The target is a bacterial protein annotated as "Pathogenicity locus", possibly a single domain of it.

Target sequence: MYHKDFQRIPGVGKSIARDLWDLGYRSTSDLRCQDPEDMYARLCLIRGGRLDRCLLYVFRCAVYFASETAHDPDLLKWWNWKD

Starting nanobody, numbered sequentially along the chain: QVQLQESGGGLVQAGGSLRLSCAASGGTRSPGTMAWFRQAPGKAREFAAGINLVYGKTDYEDSVKGRFTISRDNAKNTMYLQMNSLKPEDTAVYYCAATEDFGRLRGAPEEDYDYWGKGTQVTVSS

In silico complex, binder last:
């Protein structure tokens, strides 16, 4: 039920939409210009431990998605944001 | 919209084997996680096995480890659950579930899964 708007983001289902809500975000546009490393770190604190690193890759993709008006299809694949 | 269809359920004697299939159809933007849940009579639905579709990581409920194997056929968009050494306690309706995010596998609540099949009955007789 939380935030169907977030679920428009590639790789974001109900679980990650709840993560974004818990980070204080209320819409996809709120992700614009945000720092994925900071988002990951803050969520780890909220959850009380280290989270799967794939979450960081999804956050990188999500910030890209929200920050650009036109998107490269390859950059909408969150796993391509792996370092 | 993703649709999930289970098959392969049935009646089997204790010690026997079954292979469940879950066929996924319909478009989704990115692969995520698929899982099998099961619901025994009078009990809550619980996680049995799951697979991360990007990295192939698997996880299992403790009571099925070593007996159940989850796998995926990349070419057919189908997930399988091989169930060996079946026990009467494995009797349940088995549900295929999926989510677009990468999922957390074991420990993830069923509310985190976006899509569900109708279930297939597995009955293990003694």

All structures and binding effects here are computed, and only experiments could confirm them.

Trial 1: for D101N with D114G, both in CDR3, predicted binding is lower than for the starting design. D101 hydrogen-bonds to the backbone of target G13, S15 and I16, while D114 only grazes the target. The variant cannot be placed reliably. A carboxylate probably suits that backbone better than an amide, but either mutation could be responsible.

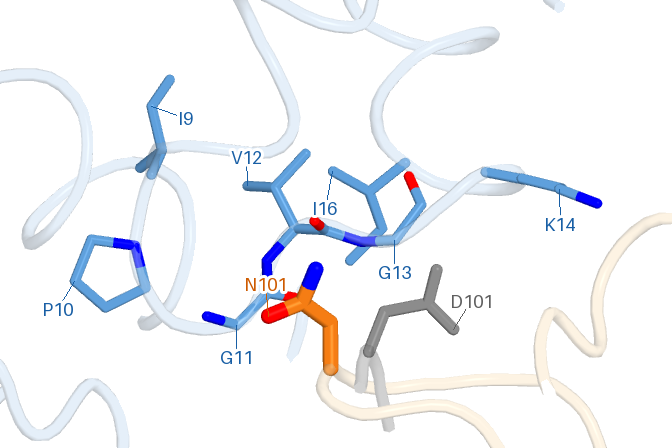
D101N laid onto the earlier pose near target G13, K14 and I16, with the old side chain gray, the new one orange and target residues blue. Each close-up shows one of several predicted models, with close polar atoms joined by dashes; a bond that most other predictions lack is treated as absent in the text.

Trial 2: modelling places the CDR3 pair R104Q and D112F below the starting design. R104 hydrogen-bonds to target S15, and D112 forms a salt bridge with target R18. There is no dependable model of the new contacts, though phenylalanine cannot supply that charge pairing.

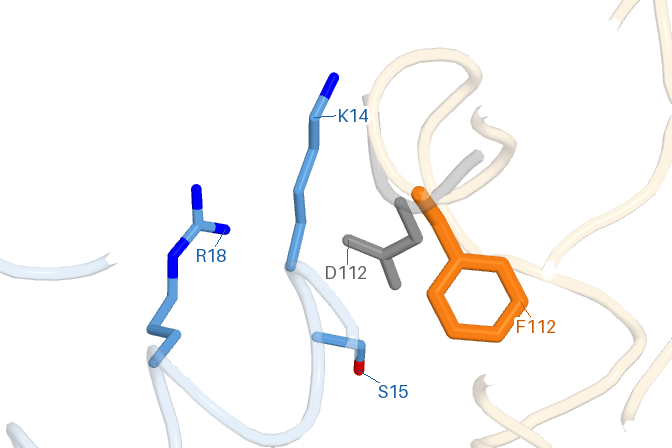
D112F beside target K14, S15 and R18.

Trial 3: the binder bearing S30Y in CDR1 is predicted to stick about as well as the starting design. Serine hardly reaches target W79, whereas tyrosine rests against target K77 and W79. Binder Y55 loses its packing against target W78, which may cancel the gain. The mutation is not kept.

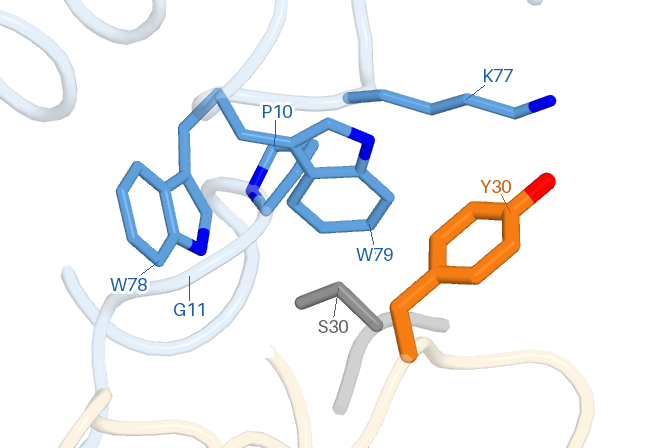
S30Y near target P10, K77 and W79.

Trial 4 tests Y55E with D112T, and computed binding is weaker than that of the starting design. Y55 in CDR2 lies against target C54 and W78, and D112 pairs with target R18. No trustworthy pose emerges, but putting a charge on a nonpolar patch and removing a salt bridge could both hurt.

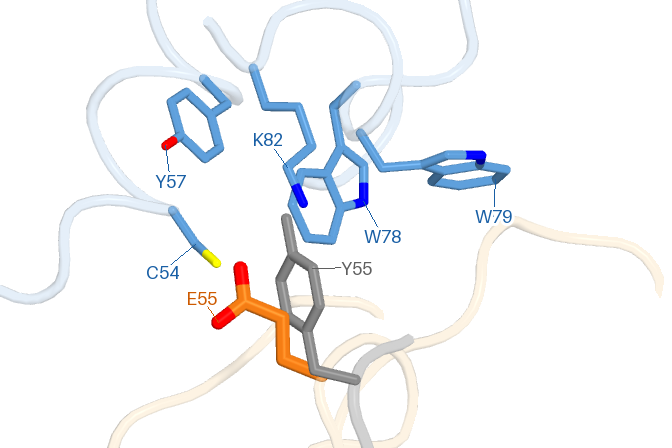
Y55E among target C54, Y57, W78 and W79.

Trial 5: F102A in CDR3 is predicted to enhance affinity and becomes the best design so far. Phenylalanine contacts target I16, D52, C54, L55, V58 and W78. Alanine retains the W78 contact and makes a backbone-to-backbone hydrogen bond with target G11, while binder D112 gains packing against target K14. The smaller residue may let the loop settle more favorably.

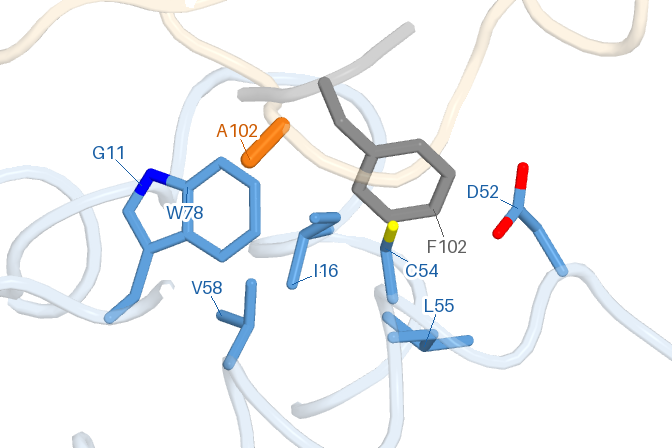
F102A surrounded by target G11, I16, L55 and W78.

Trial 6: next to the best design so far, adding S30Y gives about equal predicted binding. Serine skims target P10, G11, W78 and W79, and this time tyrosine leans on P10. That contact apparently adds little, and serine stays.

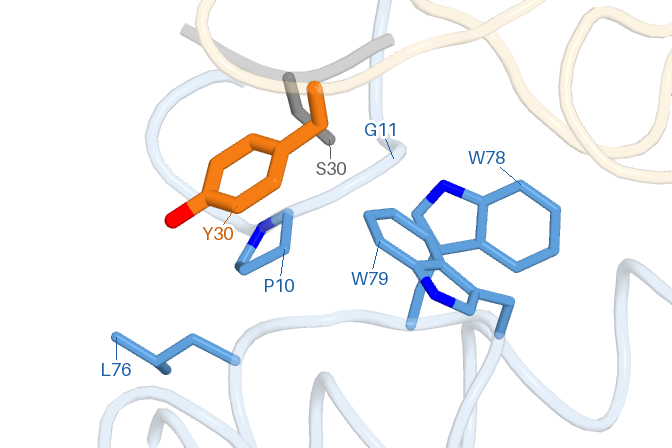
S30Y near target P10, L76 and W79.

Trial 7: for E111R in CDR3, predicted binding is roughly steady, and the mutation is dropped. Glutamate only brushes target K14, and arginine ends up near the similarly charged target R18. Tolerating this reversal suggests a peripheral position.

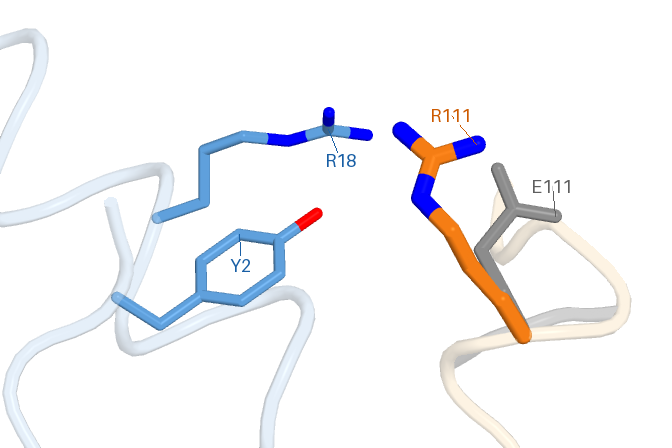
E111R with target Y2 and R18.

Trial 8: modelling puts D101F with G103A far below the best design so far. D101 hydrogen-bonds to the target backbone from G13 through I16, and G103 sits loosely by target I16, D52, C54 and L55. The variant's placement is uncertain. A phenyl ring cannot make those bonds, and the added methyl at 103 might also crowd CDR3.

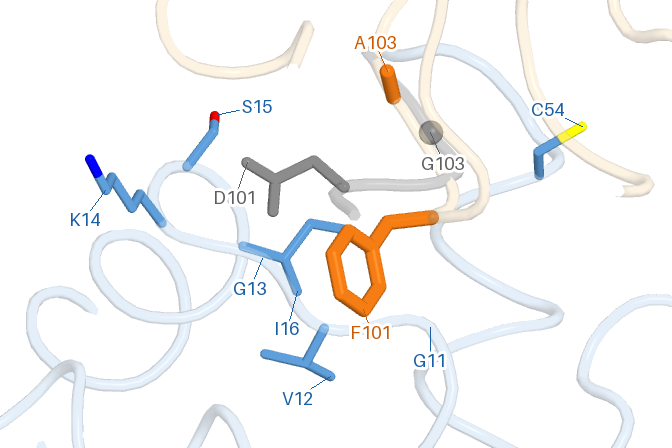
D101F and G103A by target G13 through I16 and C54.

Trial 9: the binder bearing A108I in CDR3 is expected to stick better than the best design so far, and the mutation carries forward. Both side chains make only marginal contact with target S15, so the contacts don't explain the gain.

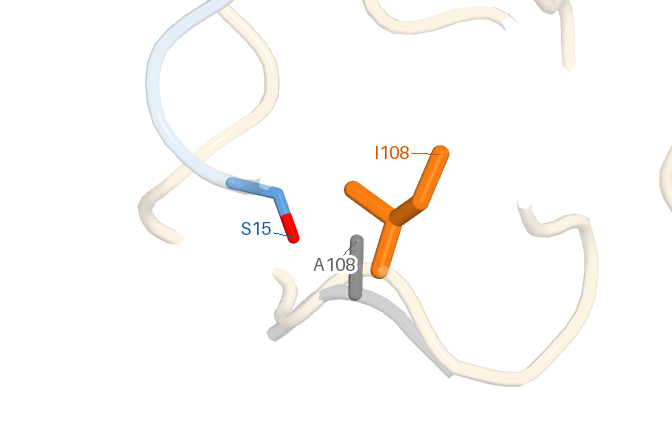
A108I next to target S15.

Trial 10 tests D101E with E111D, and predicted binding is weaker than that of the best design so far. E101 keeps the hydrogen bonds to target G13 through I16. Position 111 goes from brushing target K14 to a backbone hydrogen bond with it, and binder D112 gains a bond to the backbone of target S15. These contacts don't account for the drop, though the longer glutamate might strain the loop.

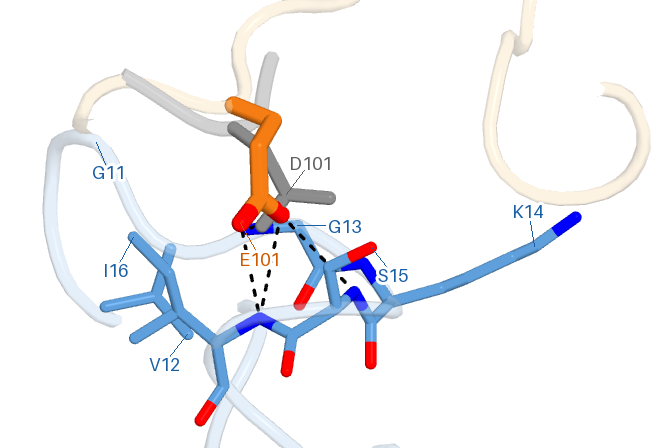
D101E along target G11 through I16.

Trial 11: S30Y with Y55F is predicted to enhance affinity greatly, and both are kept. Where serine made only glancing contacts, Y30 lies against target P10, L76 and W79. F55 trades tyrosine's hydrogen bond to the target W79 backbone for packing on that residue, and still contacts target C54, Y57, W78 and K82. Binder K57 also comes up against target D52. Since S30Y alone was neutral in earlier backgrounds, the gain may come from F55 or from both rings covering this largely nonpolar patch together.

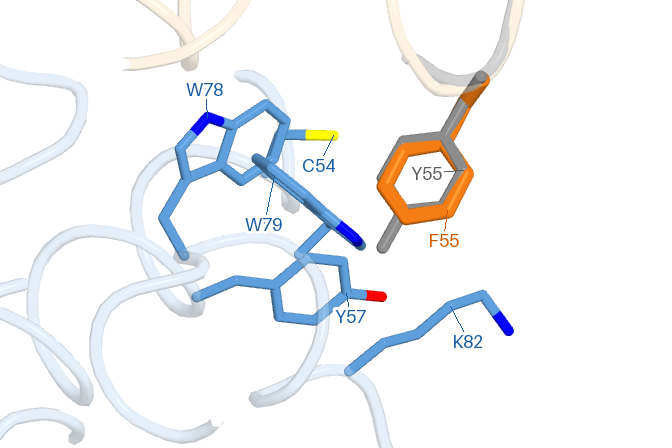
Y55F among target C54, Y57, W78, W79 and K82.

Trial 12: next to the best design so far, R104L with D114N is predicted to bind far worse. R104 now forms a salt bridge with target D19, despite lying near target R47, and D114 forms one with target K14. L104 instead rests on target D52, and N114 has no lasting contact. Binder E111 gains a backbone hydrogen bond to target K14, but CDR1 loses contacts with target R8, L76 and W78. Lost polar pairing and a loosened CDR1 may both contribute.

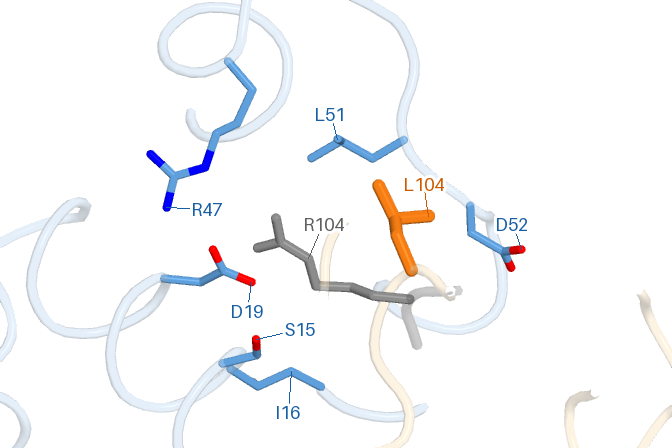
R104L near target D19, R47 and D52.

Trial 13: for E100I in CDR3, predicted binding is much lower. Both residues only skim target G11, V12 and G13, with glutamate also grazing target Q7, so direct contacts explain little. Binder Y30 loses its packing against target W79, hinting at an indirect effect on how the loops sit.

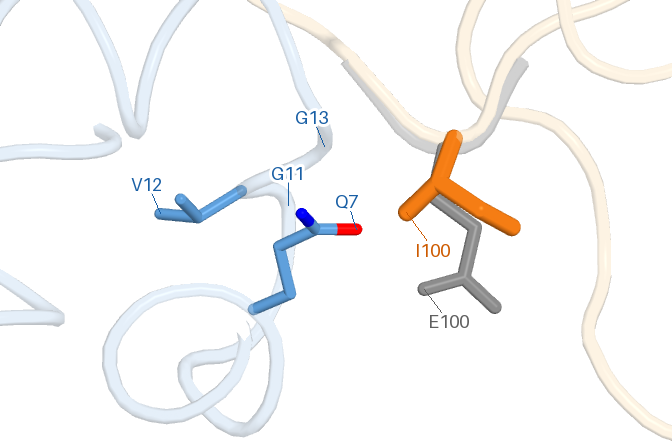
E100I beside target Q7, G11, V12 and G13.

Trial 14: modelling places F55H with I108V far below the best design so far. H55 hydrogen-bonds to target D52 and still touches target C54, but leaves target Y57, W78, W79 and K82. Binder R29, Y30 and K57 lose packing too. V108, like isoleucine, scarcely meets target S15. The polar ring leaving the aromatic patch is a plausible cause, although position 108 has mattered before without a clear contact.

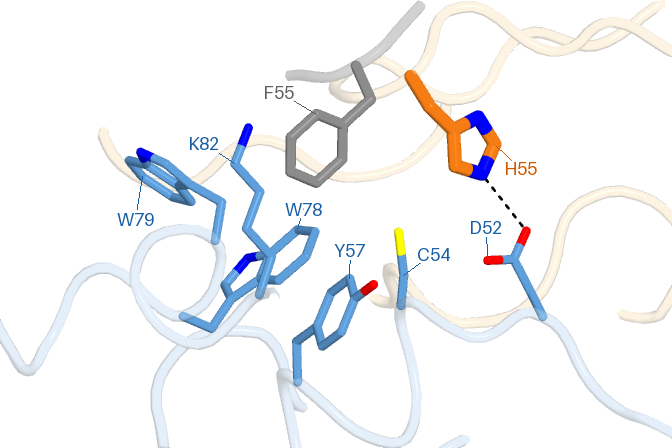
F55H with target D52, C54, Y57 and W78.

Trial 15: the binder bearing R104H and D114P is predicted to stick better than the best design so far, and both carry forward. H104 replaces the salt bridge to target D19 with a hydrogen bond, packs against target S15 and D19, and may ease repulsion from target R47. P114 gives up the salt bridge to target K14, so that bridge appears dispensable here. Proline might also stiffen the loop, but the two mutations' effects cannot be separated.

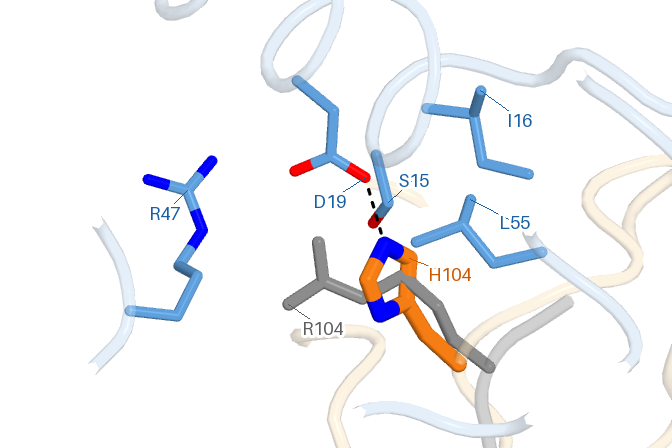
R104H near target S15, D19, R47 and L55.

Trial 16 tests K57Q in CDR2 with G107N in CDR3, and computed binding is stronger than that of the best design so far, so both stay. Q57 loses the salt bridge to target D52, and N107 loses glycine's faint contact with target S15. Meanwhile, binder H104 gains a backbone hydrogen bond to target D52 and packing against target L55. Releasing D52 may let CDR3 engage it, though neither mutation is tested alone.

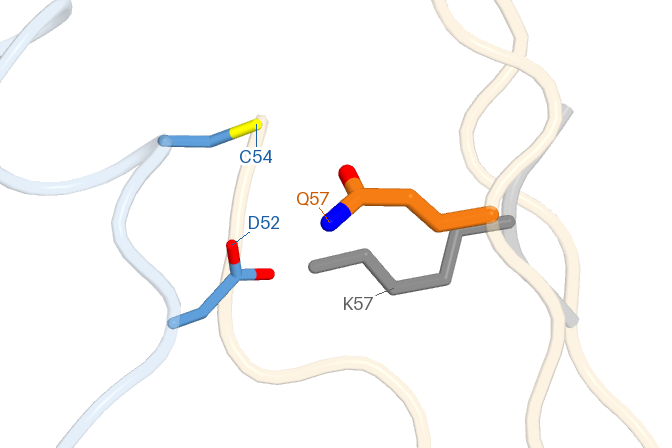
K57Q beside target D52 and C54.

The best design overall carries S30Y, Y55F, K57Q, F102A, R104H, G107N, A108I and D114P. It is predicted to bind far better than the start, with a confidently modelled interface.

Final sequence: QVQLQESGGGLVQAGGSLRLSCAASGGTRYPGTMAWFRQAPGKAREFAAGINLVFGQTDYEDSVKGRFTISRDNAKNTMYLQMNSLKPEDTAVYYCAATEDAGHLRNIPEEDYPYWGKGTQVTVSS

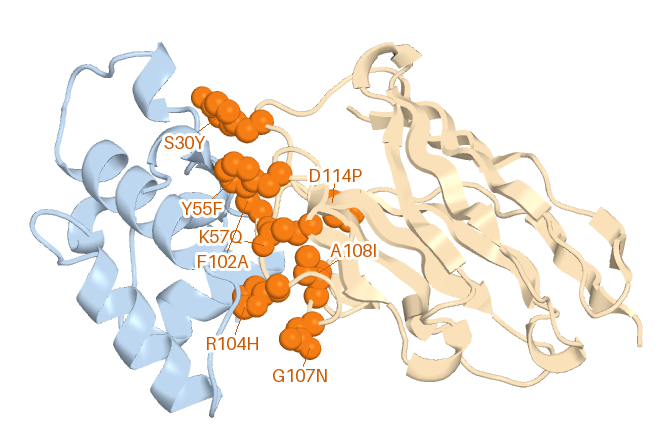
The final complex, with the target pale blue, the binder pale orange and side chains that differ from the start as orange spheres.

Against this target, the predictions favor a short acidic anchor, binder D101, on the backbone of target G13 through I16, followed by a small A102 that reaches target G11. They favor covering the patch around target W78 and W79 with aromatic and nonpolar residues, here Y30, P31, V54 and F55. Polar contacts complete the interface: binder R29 bonds to the backbone of target Q7 and R8, H104 to target D19 and D52, and the acidic D112 pairs with target R18. Binder E100 and I108 look worth keeping despite little direct contact.

The predictions argue against isoleucine at binder position 100. More tentatively, since these were tested only in pairs, they also disfavor replacing D101 or D112, putting glutamate or histidine at 55, and putting leucine or glutamine at 104.